Target, a HIT family protein from the Patescibacteria group: MSLKIKRLTDKLEEVEDCIFCKIASGEIPCYKIWEDENYLAFLDIKPVAEGHTLVIPKKHYRWVWDLPRRQPVGGQGGPNYSEYWEKVREVKNLLDKKFHPEWVEIKVIGIDVPHAHIHLIPHCQIKAVAD

Starting nanobody, numbered sequentially along the chain: EVQLVESGGGLVQPGRSLTLSCAASGFTISGALAGWYRQAPGKQRELVAAILRNLIQYADSVKGRFTISRDNAKNSIYLQMNSLRPEDTALYYCAIVSASDSAYGSGYGDVYWGQGTQVTVSS

Structure prediction before any mutation:
């Protein structure tokens, strides 16, 4: 008899329960920063800093690492791993133009929402407290 | 218990105005993402307007005619609809996404929907 091992996050991997799938389809609102055919960037609802942005593939993948390799010409369709990171860089460039941050933190965590997402957190120069 | 109650819908002539209200109870809307959706018969539900803190977005079809606002003291969001057109006829829903306290989080918590209020614009 084979033993099936359920990981801590298995129940969270179902598409029907995934809030980011619902955001990507437009079923649930978000504050959209940028979008193309396969990817969506939107604001985190409880930001670490102004402009804290999440970048996701619209198609459901549990982990960033699960996006497929780039396919040969003629077989292309849907998102892929290297393209995802290039889109993350494009979104970072948009945040640079808007916030002129000193630096941009990037994080991959992924425990709370079972849909691949990459955090971009702009860090602006610390303002002096003038009061 | 969390409840969202929409009001303010009705039958109006083209070019007139309506104000929709969505009153929340059971949680505080001040840190939440709030939005108005609409669904016409046989069509998919579409986002009309969203508000997150002081940031607001509108669907292109309503820009310049509709205004979303939030009153934290009344724990409510509003949609002022001016210059109404027959294509604005729909069931209008408020949706609220609460903030999560998760340390590992995207900040997105639970989603709450109202039952909707009907807006009918006819000549």
């Amino acid at each position: 008899m084979s033993l099936k091992i359920k990981r801590l996050t298995d129940k969270l991997e179902e598409v029907e329960d995934c809030i980011f799938c619902k955001i990507a389809s437009g079923e649930i609102p978000c504050y959209k920063i940028w979008e193309d055919e396969n990817y969506l960037a939107f604001l985190d609802i409880k930001p670490v800093a102004e402009g804290h942005t999440l970048v996701i593939p619209k198609k459901h993948y549990r982990w960033v690492w699960d996006l497929p390799r780039r396919q040969p010409v003629g077989g292309q369709g849907g998102p892929n791993y290297s393209e995802y990171w290039e889109k993350v860089r494009e979104v970072k460039n948009l945040l640079d133009k808007k916030f002129h941050p000193e630096w941009v933190e990037i994080k991959v965590i992924g425990i709370d929402v079972p849909h691949a997402h990459i955090h971009l957190i702009p860090h602006c120069q610390i303002k002096a407290v003038a009061d | 218990e969390v409840q969202l109650v929409e009001s303010g819908g009705g039958l109006v002539q083209p070019g007139r105005s309506l104000t929709l209200s969505c009153a929340a109870s059971g949680f505080t809307i001040s840190g939440a993402l709030a939005g108005w959706y609409r669904q016409a018969p046989g069509k998919q539900r579409e986002l009309v307007a969203a508000i997150l803190r002081n940031l607001i977005q509108y669907a292109d079809s309503v820009k310049g005619r509709f205004t979303i606002s939030r009153d934290n003291a009344k724990n409510s969001i509003y949609l002022q609809m001016n210059s109404l057109r027959p294509e604005d006829t729909a069931l209008y829903y408020c949706a609220i996404v609460s903030a999560s306290d998760s340390a590992y989080g995207s900040g997105y918590g639970d989603v709450y929907w109202g039952q909707g209020t009907q807006v009918t614009v006819s000549s």

All structures and binding effects here are inferred by computation rather than observed.

The first variant makes L33R in CDR1, where leucine rests against target P29, C30 and I45. Following L33R, the complex shows greatly impaired predicted binding. The arginine cannot be placed reliably, but a long, charged side chain probably suits this nonpolar patch poorly. The starting nanobody remains the template, the best design so far.

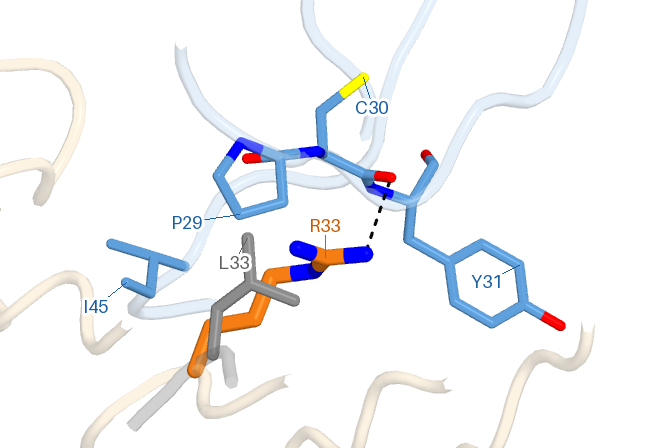
L33R beside target P29, C30, Y31 and I45, with the old side chain gray, the new one orange and target residues blue. Each close-up shows one of several predicted models, with close polar atoms joined by dashes; only those that persist from model to model count as bonds in the text.

Q57E changes a CDR2 glutamine that lies against target Y31 and hydrogen-bonds to the K32 backbone. Note: Q57E is expected to weaken the complex. Glutamate only grazes target C30 and Y31, and binder L33, L52 and A95 lose some packing. The missing amide donor may explain the lost backbone bond.

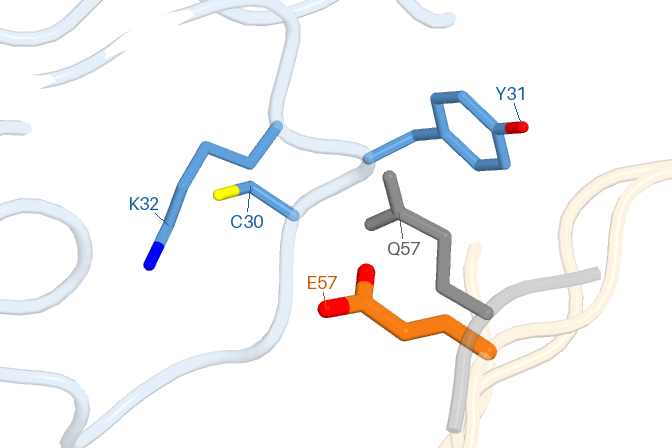
Q57E with target C30, Y31 and K32.

S100T adds a methyl group to a CDR3 serine that just brushes target K46. The upshot: this variant is predicted to bind about the same. Threonine stays equally peripheral, probably leaving the methyl little to do, while binder Y104 shifts from target I109 to I111. The template keeps serine.

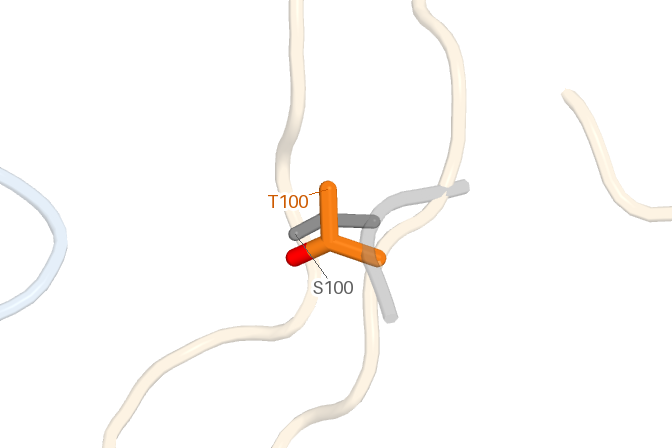
S100T, with no target residue near enough to draw.

L55F enlarges a CDR2 leucine that contacts target Y31. Following L55F, modelled binding is essentially unchanged. The ring also reaches target L43, but binder A95 loses target P29, so the changes may offset each other. Leucine stays.

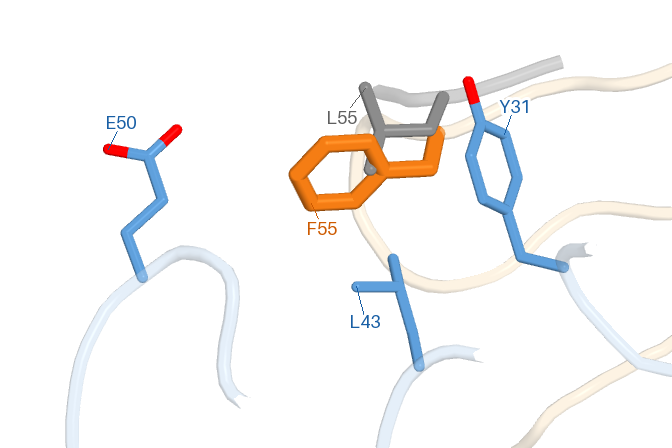
L55F with target Y31, L43 and E50.

The next variant combines R53W in CDR2 with A103P and Y104D in CDR3. R53 meets target P47, A103 has no stable partner, and Y104 meets target I109. Note: the trio is expected to strengthen the complex, and it becomes the template. W53 spans target I45 and P47, D104 stays against I109, and P103 makes no lasting contact. Proline might stiffen the loop and aspartate might fit more easily than tyrosine, but this variant cannot separate the contributions.

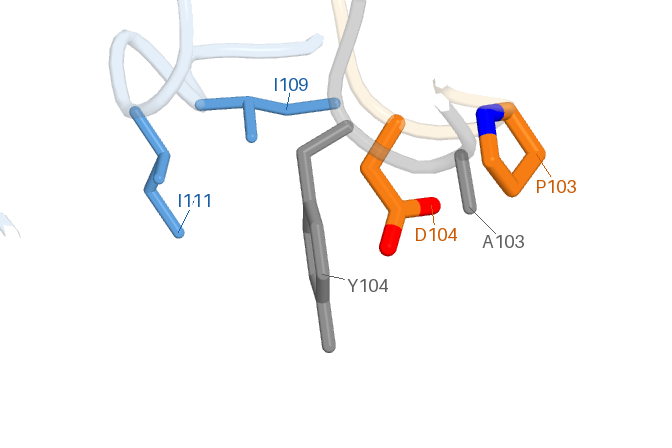
Y104D and A103P with target I109 and I111.

G105D replaces a CDR3 glycine that lightly touches target D44, D112 and H119. In short, the variant is predicted to bind about as well as the template. The aspartate hydrogen-bonds to target H117, H119 and the backbone of I111 and D112. However, it sits near the negative charge of D112, binder D101 loses its salt bridge to target K46, and binder D104 leaves target I109. These costs plausibly cancel the gains, and glycine stays.

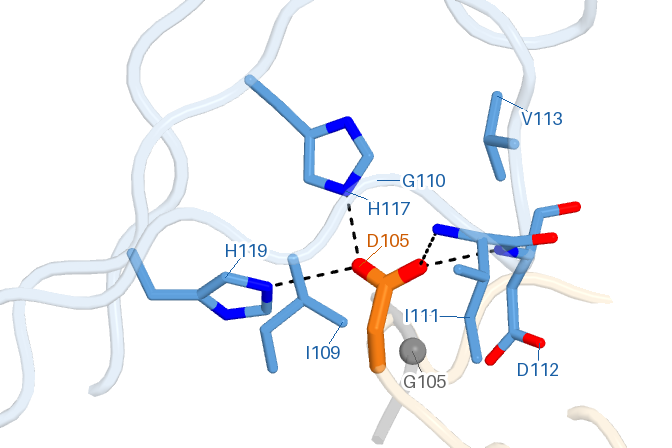
G105D with target I109 through V113, H117 and H119.

I56P alters a CDR2 isoleucine that only skims target Y31. Following I56P, the complex shows improved predicted binding, and the mutation joins the template. Proline hardly touches Y31 either, but binder L52 now packs against it, while binder Y108 loses contact with target D44 and L54. The benefit may be indirect, through the shape of CDR2.

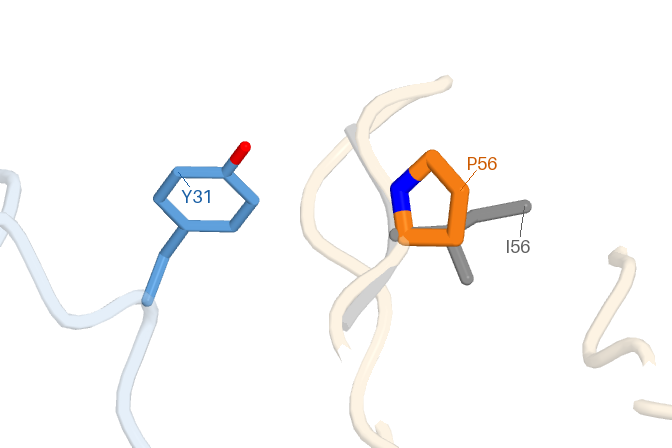
I56P with target Y31.

S98V and D104R come together in CDR3. S98 grazes target I45. In the current template, D104 nestles against target I109, I111 and D112 and hydrogen-bonds to the backbone of the latter two. Note: the pair is expected to leave binding about unchanged, and neither is kept. V98 remains marginal, and R104 gives up those bonds. New contacts, from binder S100 to target K46 and binder Y108 to target D44, may compensate.

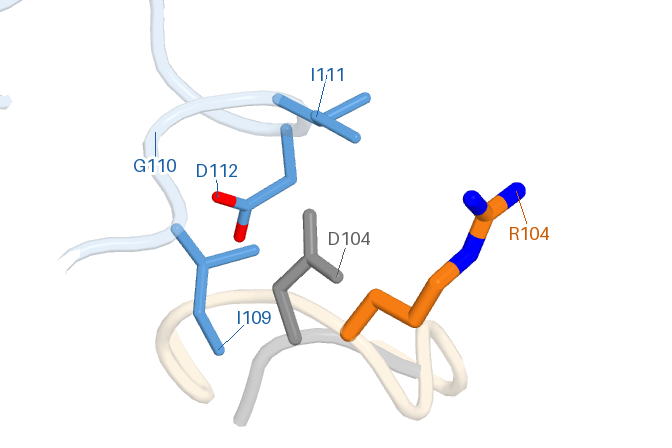
D104R with target I109, G110, I111 and D112.

S98W and A99W place two tryptophans in CDR3, where S98 brushes target I45 and A99 sits against I45 and K46. The upshot: predicted binding is far worse. W98 finds no steady partner, and W99 reaches only what alanine did. The binder's D101 salt bridge disappears, as do hydrogen bonds from binder S102 and D104 to target D112 and H119, respectively. The added bulk probably displaces the loop.

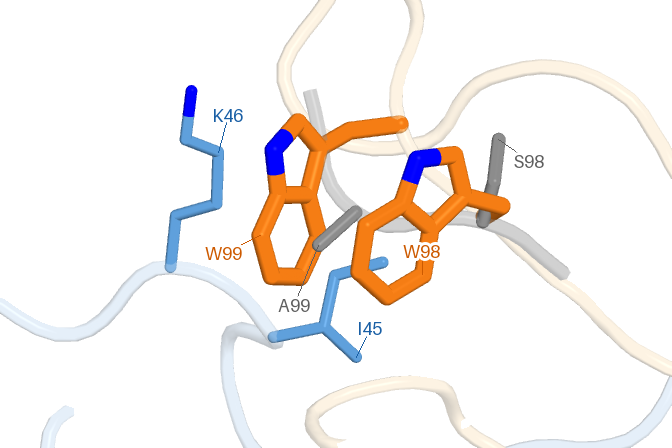
A99W and S98W with target I45 and K46.

W53R restores the original arginine where tryptophan covers target I45 and P47. Following W53R, computed binding is about the same. Arginine only skims both residues, while binder L47, V97 and Y108 gain packing. This suggests that tryptophan is dispensable and that the earlier gain owes more to A103P, Y104D or both. The template retains W53.

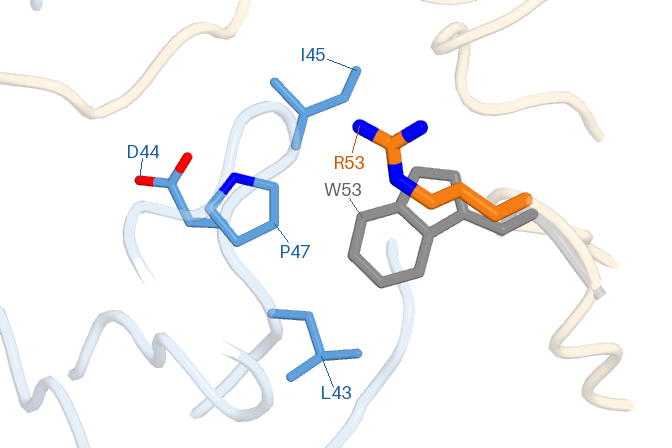
W53R with target L43, D44, I45 and P47.

V97W enlarges a CDR3 valine that rests on target P29. Note: V97W is expected to weaken the complex greatly. Tryptophan touches target I28 as well as P29, but binder framework residue Y37 loses its hydrogen bonds to the target backbone at G26 and I28, and binder L33 loses target C30. The ring likely crowds its neighbors out of position.

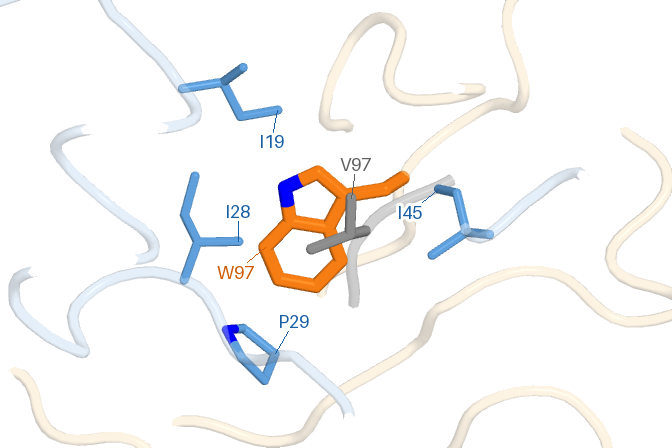
V97W with target I19, I28, P29 and I45.

Q57E returns alongside D104Y. Both existing residues hydrogen-bond to the target backbone, Q57 at K32 and D104 at I111 and D112. In short, this variant is predicted to bind far worse. E57 scarcely reaches target Y31, and Y104 keeps only packing against target I111. Losing backbone bonds at both sites is a likely cause, consistent with the earlier cost of Q57E alone.

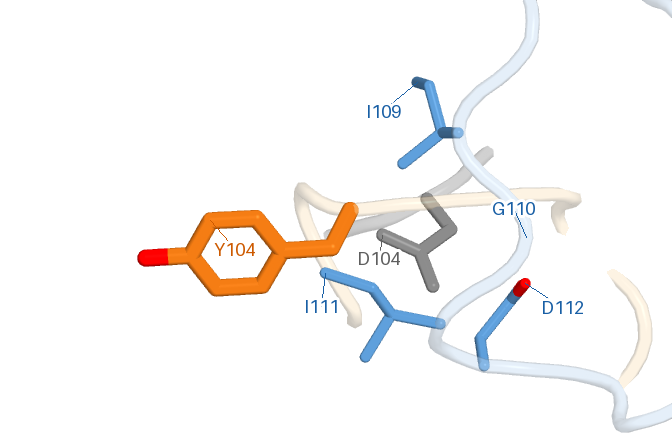
D104Y with target I109, G110, I111 and D112.

L33F, D104L and V111I are combined next. L33 contacts target P29, C30 and I45, D104 bonds to the target's I109–D112 loop, and V111 touches target I28. Following these mutations, modelled binding is greatly impaired. F33 adds target Y31 and binder I111 keeps target I28, but L104 makes only glancing contact and binder S102 loses its bond to target D112. Lost hydrogen bonds or crowding by phenylalanine could be responsible.

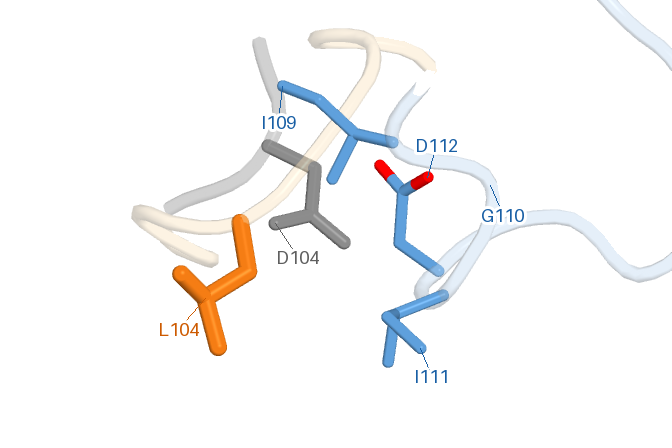
D104L with target I109, G110, I111 and D112.

L33I and S106T introduce two β-branched side chains. L33 lies on target P29, C30 and I45, while S106 in CDR3 hydrogen-bonds to target D44 and D112. Note: the pair is expected to strengthen the complex, and both enter the template. I33 adds target Y31. T106 keeps the D112 bonds, trades the D44 bond for a backbone bond with target I45, and packs against target F20 and L54. Compact nonpolar groups may fill space here without disturbing their neighbors, though neither mutation is tested alone.

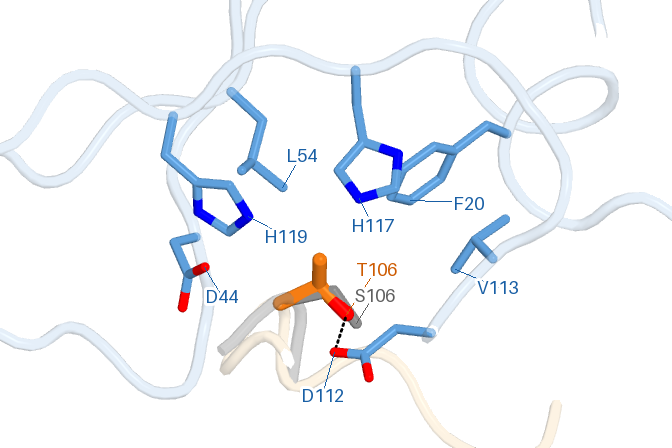
S106T with target F20, D44, L54, D112 and nearby residues.

A99G and D104S shorten two CDR3 side chains. A99 touches target K46, and D104 now hydrogen-bonds to target H117 and the backbone of G110, I111 and D112. The upshot: predicted binding is worse. Both replacements make only faint contact, and binder G105 and T106 lose backbone bonds to target D112 and I45, respectively. Serine probably cannot replace the carboxylate's network, and glycine may loosen the loop.

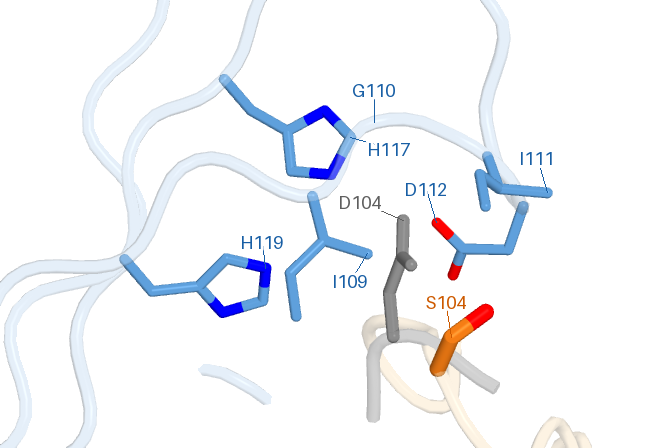
D104S with target I109 through D112, H117 and H119.

S100N, G105K and Y108L all fall in CDR3. S100 grazes target K46, and the G105 backbone bonds to target D112. Y108 sits among target I19, F20, I23, F42, I45 and L54 and hydrogen-bonds to the L43 backbone. Following these mutations, the complex shows impaired predicted binding. N100 stays peripheral, K105 has no stable partner, and L108 retains only target I19 and I45. An underfilled pocket is a plausible cause, although lysine may contribute.

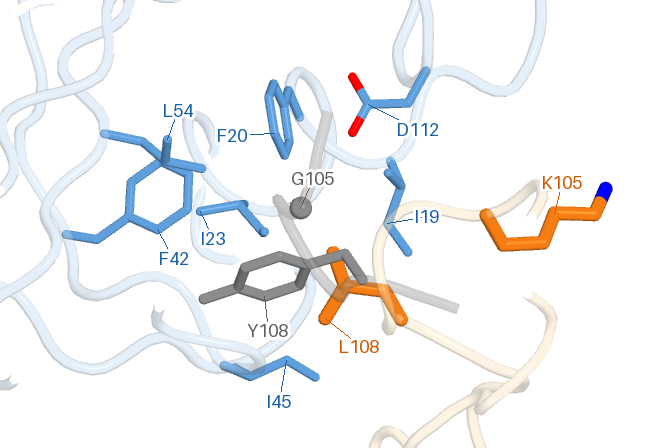
Y108L and G105K with target I19, F20, I23, F42, I45, L54 and D112.

The best design carries L33I, R53W, I56P, A103P, Y104D and S106T. Its interface is confidently modelled, and it is predicted to bind far better than the starting nanobody.

Final sequence: EVQLVESGGGLVQPGRSLTLSCAASGFTISGAIAGWYRQAPGKQRELVAAILWNLPQYADSVKGRFTISRDNAKNSIYLQMNSLRPEDTALYYCAIVSASDSPDGTGYGDVYWGQGTQVTVSS

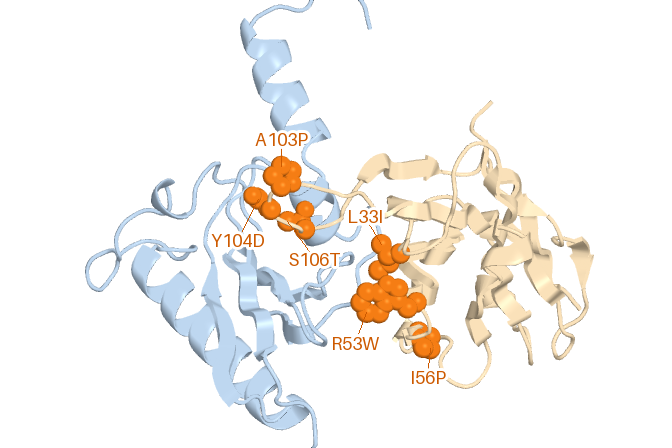
The final complex, with the target pale blue, the binder pale orange and side chains that differ from the start as orange spheres.

Against this target, the predictions favor close nonpolar packing supported by hydrogen bonds to the target backbone. Binder Y108 supplies an aromatic ring to the hydrophobic pocket around target F20, F42 and L54, with a small, hydroxyl-bearing T106 alongside. A medium aliphatic residue such as binder I33 suits the patch at target P29, C30, Y31 and I45. Binder Y37 and Q57 hold the target backbone, and binder D101 pairs with target K46.

The favored loops have proline at binder position 56 and, with less certain individual credit, P103 and D104. That aspartate bonds to the target backbone despite the nearby charge of target D112, though arginine is tolerated there alongside S98V. Binder positions 53, 55 and 100 accept the alternatives tried.

The predictions disfavor arginine at binder position 33, glutamate at 57, and tryptophan at 97 or at 98 and 99 together. Combinations that shrink Y108 or put tyrosine, leucine or serine at 104 also fare poorly. Extra contacts appear most useful when the surrounding hydrogen bonds and salt bridge largely survive.